# Designing a minibinder against an E3 ubiquitin-protein ligase

The target is an E3 ubiquitin-protein ligase, or one domain of it. The binding site spans its N-terminal strand, a loop containing Asp32, Glu33 and His34, the stretch from Asp64 to Gly76, and a loop containing Asn90 and Asp91.

Target sequence: MHVSRDRSSLPGYERYGTIVISYYIPSGQQGDEHPNPGKPYQGASRIAYLPDTQEGNKVLKLLDRAFKQRLTFTIGRSSTTGQNNVVTWNDIHHKTSRDGGPTHYGYPDPDYLKRVQDELKAKGIY

The binder has 76 residues, with a short strand and an extended loop leading into its helices.

Starting binder sequence: QRYERSDVALPVGGYTPEQERDLPADERRRITYAVALIILVDAGRVTAADERRIRRLLRAGELDAAEAMIQRKASR

Predicted complex (target, then binder):
């Protein structure tokens, strides 16, 4: 998990910069911690965005803890492609677009930071 | 301009709510215990030999024995 920051703003956070989260999960072989031990899995690269606000930075710290606890990703079936044995989000929803609103996984979405905190809390991260 | 880095070994584990409905209970237990084991290994609480032994128990379906070893390593 790599974190960078830029000066551009997200819709709904025009006075603030952006936190950019980069996840890189290489391909590998499934182990005992995965659904199909011994089978290969396809890795992923993912980018996500948070506003560089006090609440956005709180969420970043929670996401870092979730990642270290192996709660962010799992091996499953892609909801987009239907492909099995791929790295997938583990029900902690990320904004993978800067814009386009909630239907496009982007901003503005005024309640997103509260919702993702509730998802993290359901996994024991608070 | 600025960035932070957080790297962990084996950053993928667990199962989704959808998989919870589809996976047998024993497989869910195995996955849960394997993730707990990885976290203990990262913390330096489990030797490589003990990790191999616990993984053998998990693969053999000896889930109560694996849990007991994990709990002993977690509590100190």
């Amino acid at each position: 998990m790599h974190v960078s920051r830029d000066r551009s703003s997200l819709p709904g956070y025009e006075r603030y910069g952006t936190i950019v989260i980069s996840y890189y999960i290489p391909s590998g072989q499934q182990g005992d911690e995965h659904p199909n031990p011994g089978k290969p899995y396809q890795g992923a690269s993912r980018i996500a965005y948070l506003p560089d606000t006090q609440e956005g930075n709180k969420v970043l710290k929670l996401l870092d803890r979730a990642f270290k606890q192996r709660l962010t990703f799992t091996i499953g079936r892609s909801s987009t492609t239907g492909q099995n044995n791929v790295v997938t989000w583990n029900d902690i929803h990320h904004k993978t677009s800067r814009d386009g609103g909630p239907t496009h996984y982007g901003y503005p979405d005024p309640d997103y930071l509260k919702r993702v905190q509730d998802e993290l809390k359901a996994k024991g991260i608070y | 301009q600025r960035y932070e880095r957080s790297d962990v070994a084996l950053p993928v584990g667990g199962y989704t709510p959808e998989q919870e409905r589809d996976l047998p209970a024993d497989e869910r237990r195995r996955i849960t215990y394997a993730v707990a084991l990885i976290i203990l290994v990262d913390a330096g609480r489990v030797t490589a030999a003990d990790e191999r032994r616990i993984r053998r128990l998990l693969r053999a379906g000896e889930l109560d024995a694996a849990e007991a070893m994990i709990q002993r390593k977690a509590s100190r």

All structures and outcomes here are computed, and none has been tested experimentally. Each variant is made from, and compared with, the best design so far, called the working design. Mutations are always in the binder, and target residues are identified as such.

## Variant 1

Glu4 to His with Pro17 to Ala is predicted to strengthen binding, and the variant becomes the working design. Position 4, in the strand, has no stable contact either way. Pro17 rests against target Asp91, whereas Ala17 hydrogen-bonds to it through its backbone, plausibly using the amide hydrogen that proline lacks. Binder Thr16 also gains contact with that aspartate.

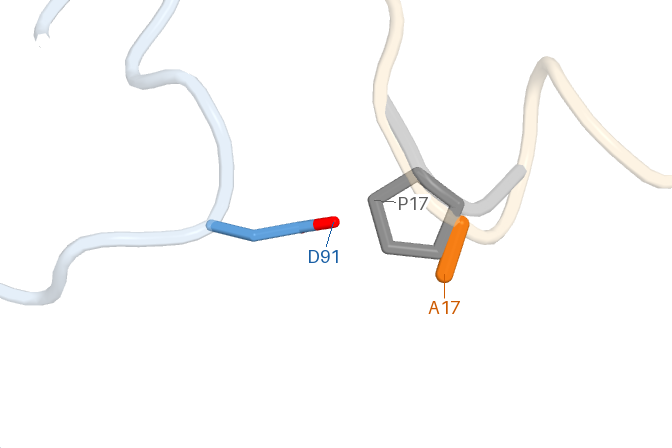
Pro17 to Ala beside target Asp91, with the old side chain gray, the new one orange and target residues blue. Dashes in these pictures mark polar contacts in a single prediction; a bond that most other predictions lack is treated as absent in the text.

## Variant 2

Leu10 to Phe, Arg30 to Pro and Arg55 to Gln together are predicted to weaken binding greatly. The variant cannot be placed reliably on the target. In the working design, loop residue Leu10 only grazes the target, but Arg30 in helix 2 hydrogen-bonds to the backbone of target Asp32 and His34, and Arg55 in helix 3 forms salt bridges with target Asp32 and Glu33. Removing these positive charges is a likely cause.

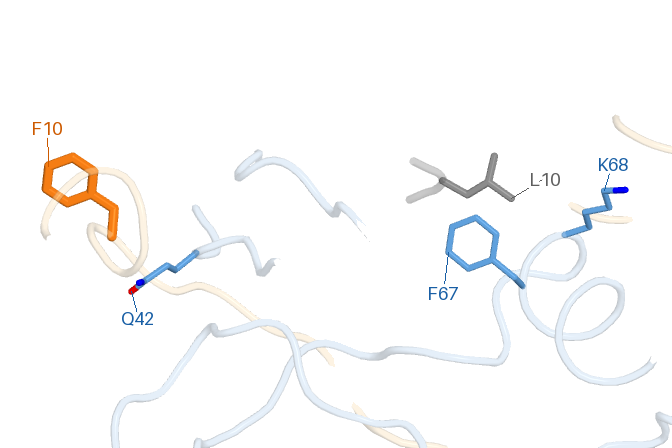
Leu10 to Phe, overlaid on the earlier pose, with target Gln42, Phe67 and Lys68.

## Variant 3

With Thr16 to Ser and Ile38 to Ala, predicted binding is much weaker. Loop residue Thr16 lies against target Asn90 and Asp91, and Ile38 in helix 2 against target Glu33 and Arg70. Both replacements are smaller and may give up useful packing, though the new pose is too uncertain to tell.

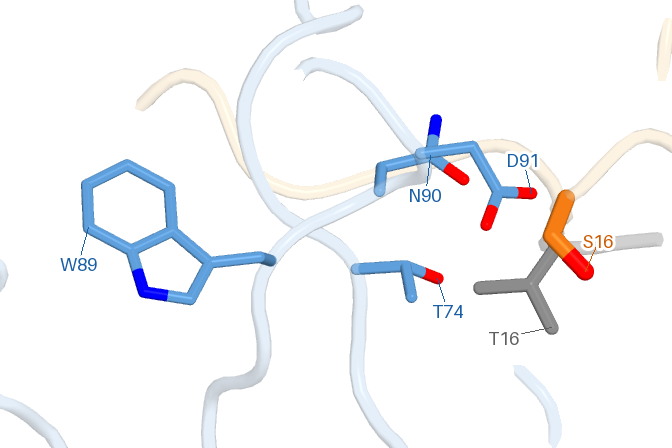
Thr16 to Ser with target Thr74, Trp89, Asn90 and Asp91.

## Variant 4

Combining Gln19 to Lys, Arg30 to Asn and Ile31 to Tyr is predicted to weaken binding sharply. No dependable pose emerges. Gln19 in helix 1 normally hydrogen-bonds to the backbone of target Ile75, and Ile31 contacts target Glu33 and His34. Asparagine may be too short to replace Arg30, and tyrosine may crowd the same target loop.

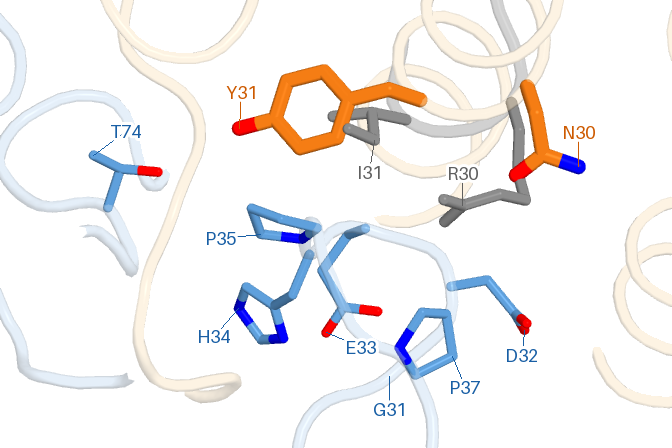
Arg30 to Asn and Ile31 to Tyr, overlaid on the earlier pose, with target Asp32, Glu33 and His34.

## Variant 5

Gln1 to Arg, Arg5 to Met and Ala34 to Gln bring a large predicted loss of binding. The binder's placement becomes uncertain. Gln1 has no lasting contact to lose, and Arg5 touches target Lys68. Ala34 in helix 2 sits against target Asp32 and Glu33, where a longer side chain may not fit.

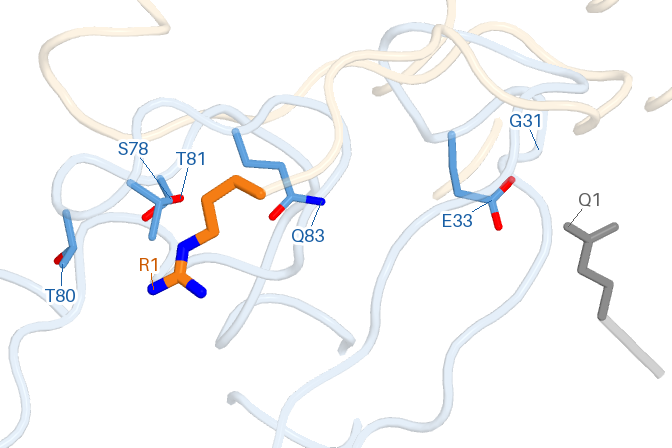
Arg in place of Gln1, overlaid on the earlier pose, with target Glu33, Ser78 and Thr80.

## Variant 6

The set Tyr15 to Thr, Arg30 to Gln and Arg55 to Trp is predicted to weaken binding severely. Its pose is unresolved. Loop residue Tyr15 only brushes target Thr74, Asn90 and Lys123, so suspicion falls on replacing the arginines with neutral residues beside target Asp32 and Glu33.

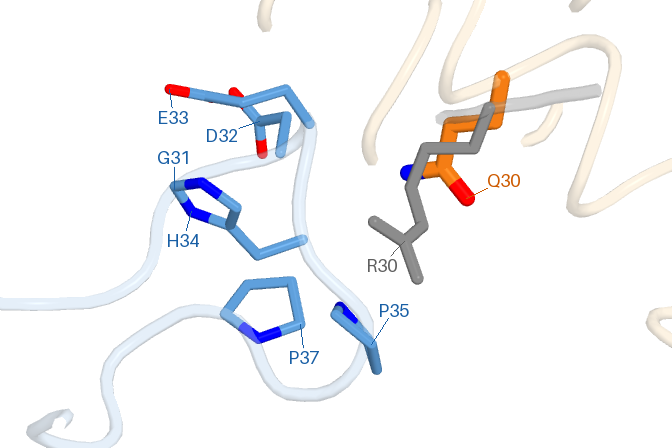
Arg30 to Gln, overlaid on the earlier pose, with target Asp32, His34 and Pro37.

## Variant 7

Thr16 to Arg, Ile39 to Thr and Asp42 to Glu are predicted to weaken binding. New contacts cannot be assigned reliably. In helix 2 of the working design, Ile39 skims target Gln69 and Asp42 forms a salt bridge with target Arg70. Glutamate keeps the charge but may misplace it, and arginine may be too bulky for Thr16's spot beside target Asn90 and Asp91.

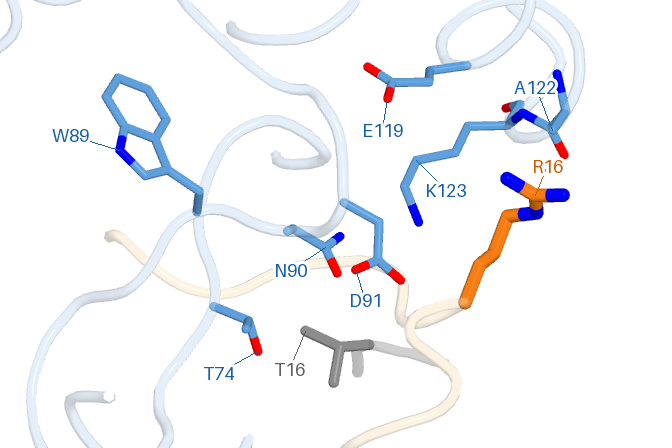
Thr16 to Arg, overlaid on the earlier pose, with target Trp89, Asn90 and Asp91.

## Variant 8

For Leu10 to Asp, Ala17 to Arg and Arg53 to Leu, the prediction is stronger binding, and all are carried forward. Asp10 makes a backbone hydrogen bond to target Arg70, which Leu10 only grazes, although it brings a like charge near target Glu33. Arg17 keeps the backbone bond to target Asp91 and adds packing there. Position 53 has no stable contact either way. Binder Ser6 gains a backbone bond with target Met1, and Val8 settles against target Phe67 and Lys68. No mutation can be credited alone.

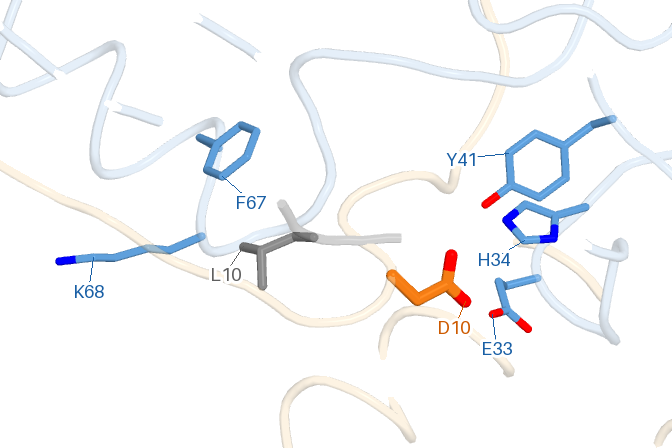
Leu10 to Asp with target Glu33, His34, Tyr41 and Phe67.

## Variant 9

Tyr3 to Asn, Asp7 to Gln and Val35 to Lys are predicted to weaken binding markedly. The resulting pose is unreliable. Beforehand, Tyr3 lightly touches target Val3 and Ser4, Asp7 has no stable partner, and Val35 in helix 2 brushes target Glu33, Gln69 and Arg70. These faint contacts do not explain so large a loss.

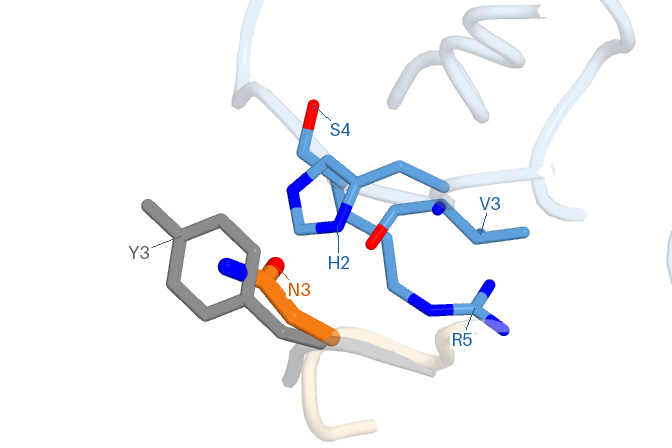
Tyr3 to Asn with target His2, Val3, Ser4 and Arg5.

## Variant 10

Pairing Val35 to Ala with Arg55 to Ala gives far weaker predicted binding. The variant finds no well-defined position. Val35 contributes little contact, so the likelier cause is that alanine cannot replace Arg55's salt bridges with target Asp32 and Glu33.

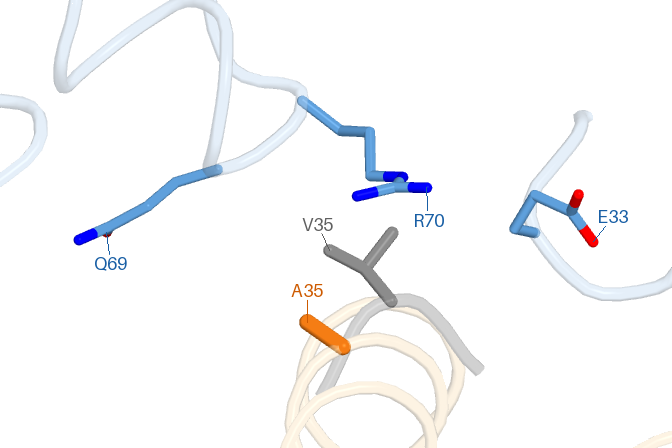
Val35 to Ala, overlaid on the earlier pose, with target Glu33, Gln69 and Arg70.

## Variant 11

Glu27 to Gln, Ala34 to Val and Ile38 to Arg are predicted to weaken binding substantially. The geometry of the complex is unclear. Glu27 in helix 2 merely grazes target Pro35. Valine may crowd target Asp32 and Glu33 where alanine fits, and Arg38 would put a positive charge where isoleucine meets target Arg70.

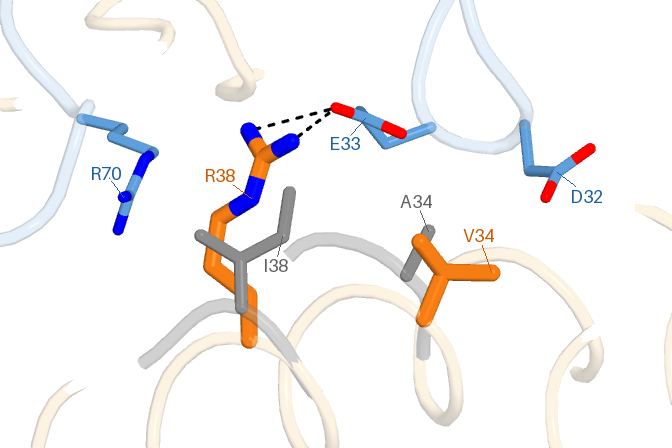
Ile38 to Arg and Ala34 to Val with target Asp32, Glu33 and Arg70.

## Variant 12

With Ala34 to Lys and Arg55 to His, predicted binding falls steeply. No trustworthy pose results. Lysine's charge might suit target Asp32 and Glu33, but it needs much more room than alanine. Histidine, shorter than arginine and mostly neutral, is unlikely to preserve the salt bridges.

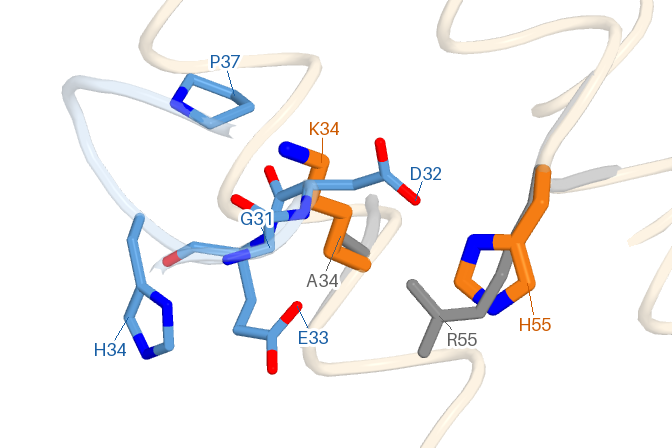
Ala34 to Lys and Arg55 to His, overlaid on the earlier pose, with target Asp32 and Glu33.

## Variant 13

Arg30 to Ser, Val35 to Ile and Arg59 to Ile are predicted to weaken binding greatly. The binding mode is left in doubt. Serine probably cannot reach the target backbone that Arg30 binds, and isoleucine cannot reproduce the salt bridge from Arg59, in helix 3, to target Asp32. The change at lightly engaged Val35 is chemically milder.

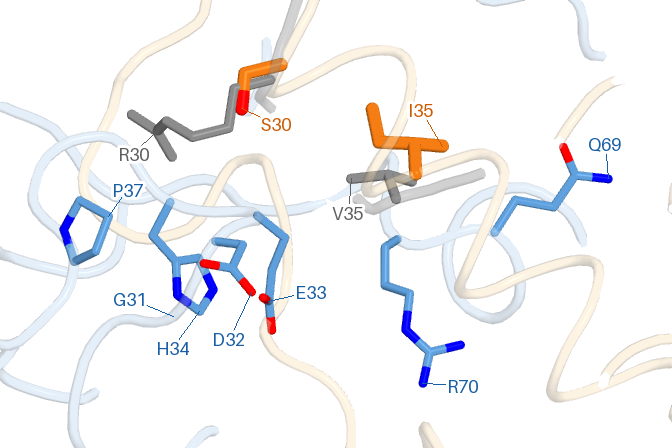
Arg30 to Ser and Val35 to Ile, overlaid on the earlier pose, with target Asp32, Glu33 and Arg70.

## Variant 14

Glu27 to Arg, Arg30 to Val and Ile38 to Gly lead to much weaker predicted binding. Arg27 takes over Arg30's contacts with the target's His34 backbone and Pro37, and Val35 gains contact with target Arg70. However, Val30 only skims target Asp32, and Gly38 loses isoleucine's packing. The relocated arginine apparently cannot offset these losses.

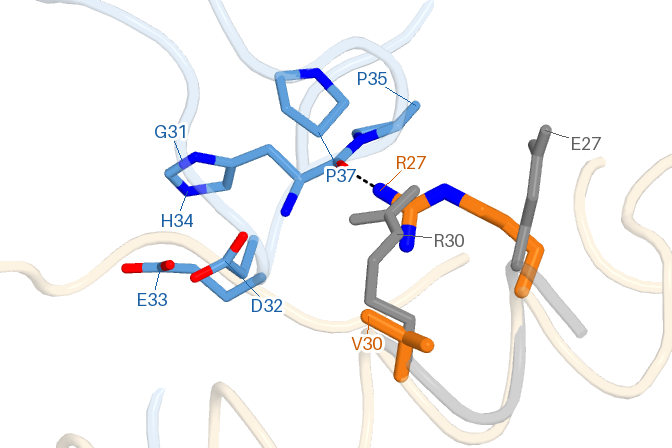
Arg30 to Val and Glu27 to Arg with target Asp32, His34, Pro35 and Pro37.

## Variant 15

Tyr3 to Thr, Asp10 to Tyr and Gln19 to Met are predicted to weaken binding sharply. Tyr10 nestles against target Ile25 and Phe67 and makes a backbone hydrogen bond to target Tyr41, but loses the one to target Arg70. Thr3 has no stable contact, and nonpolar Met19 loses the bond to the target's Ile75 backbone. The lost polar contacts may outweigh the new packing.

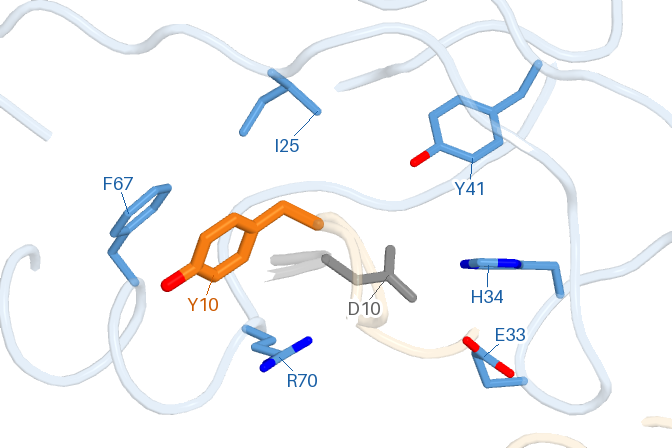
Asp10 to Tyr with target Ile25, Tyr41, Phe67 and Arg70.

## Variant 16

Arg17 to Lys, Glu27 to Asp and Ile38 to Met are predicted to strengthen binding, making this the working design. Lys17 keeps the contacts with target Asp91, Met38 keeps those with target Glu33 and Arg70, and Asp27 loses a faint touch on target Pro35. Binder Gln19 gains a hydrogen bond to target Thr74, and Arg30 adds packing against target Asp32. These conservative changes may let neighbors fit better.

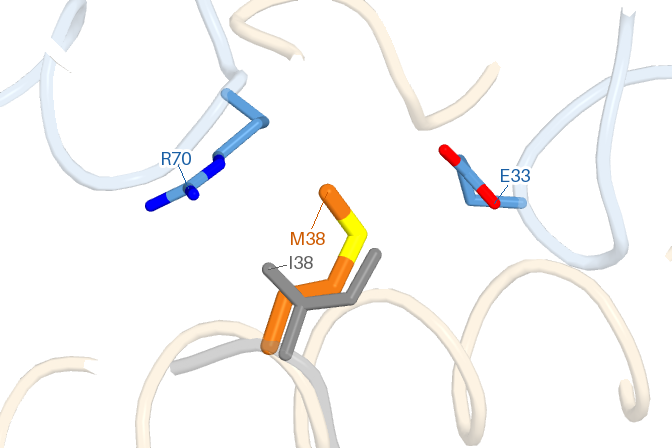
Ile38 to Met with target Glu33 and Arg70.

## Variant 17

Arg5 to Leu with Pro11 to Phe is predicted to weaken binding severely. Leu5 loses arginine's contact with target His2. Pro11 sits against target Ile25 and Phe67, whereas Phe11 contacts target Arg70 instead. Hydrogen bonds from binder Ser6 to target Met1 and Asp64, and from Ala9 to target Arg70, also disappear, suggesting that the strand and loop shift.

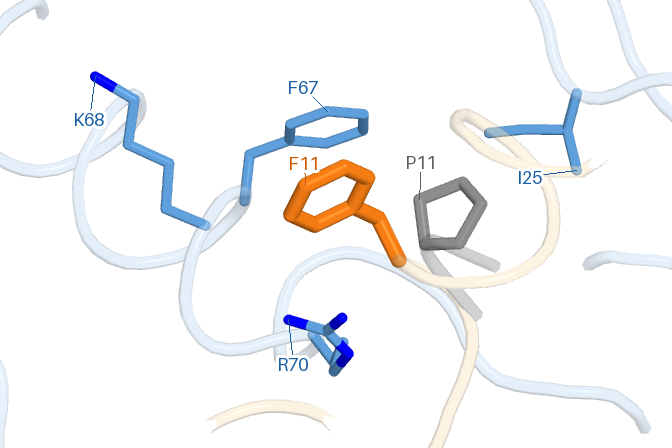
Pro11 to Phe with target Ile25, Phe67, Lys68 and Arg70.

## The best design

Variant 16 is the best overall, with a confidently modelled interface and far stronger predicted binding than the start. It carries Glu4 to His, Leu10 to Asp, Pro17 to Lys, Glu27 to Asp, Ile38 to Met and Arg53 to Leu.

Final binder sequence: QRYHRSDVADPVGGYTKEQERDLPADDRRRITYAVALMILVDAGRVTAADERLIRRLLRAGELDAAEAMIQRKASR

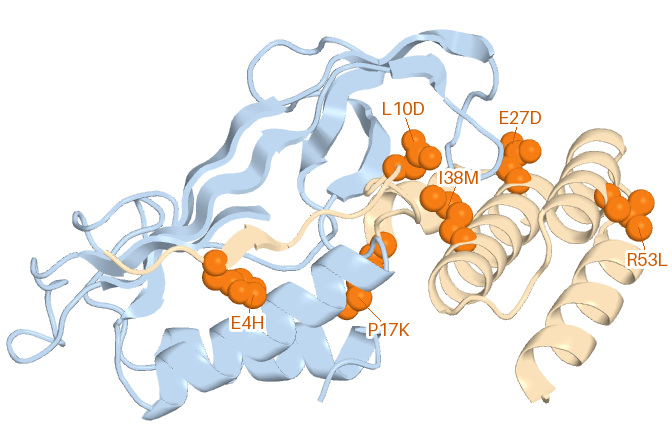
The final complex, with the target pale blue, the binder pale orange and side chains that differ from the start as orange spheres.

## What the target wants from a binder

Every variant combines mutations, so preferences at single positions are inferences. The predictions favor arginines at binder positions 30, 55 and 59, facing the target's acidic Asp32 to His34 loop. Alongside them, they favor a small Ala34, a nonpolar Ile31, and isoleucine or methionine at 38, with Asp42 pairing with target Arg70.

The binder's strand and loop attach largely through backbone hydrogen bonds, with Val8 and Pro11 against target Phe67 and Val12 against target Phe73 to Ile75. Near target Asp91, the predictions favor Thr16 and a backbone donor at 17, preferably lysine or arginine. Gln19 supplies hydrogen bonds to target Thr74 and Ile75.

The changes to avoid are those seen only in variants with weaker predicted binding: removing the arginines facing the acidic loop, enlarging Ala34, shrinking or charging position 38, replacing Thr16 or Gln19, and placing aromatic rings at 10 or 11.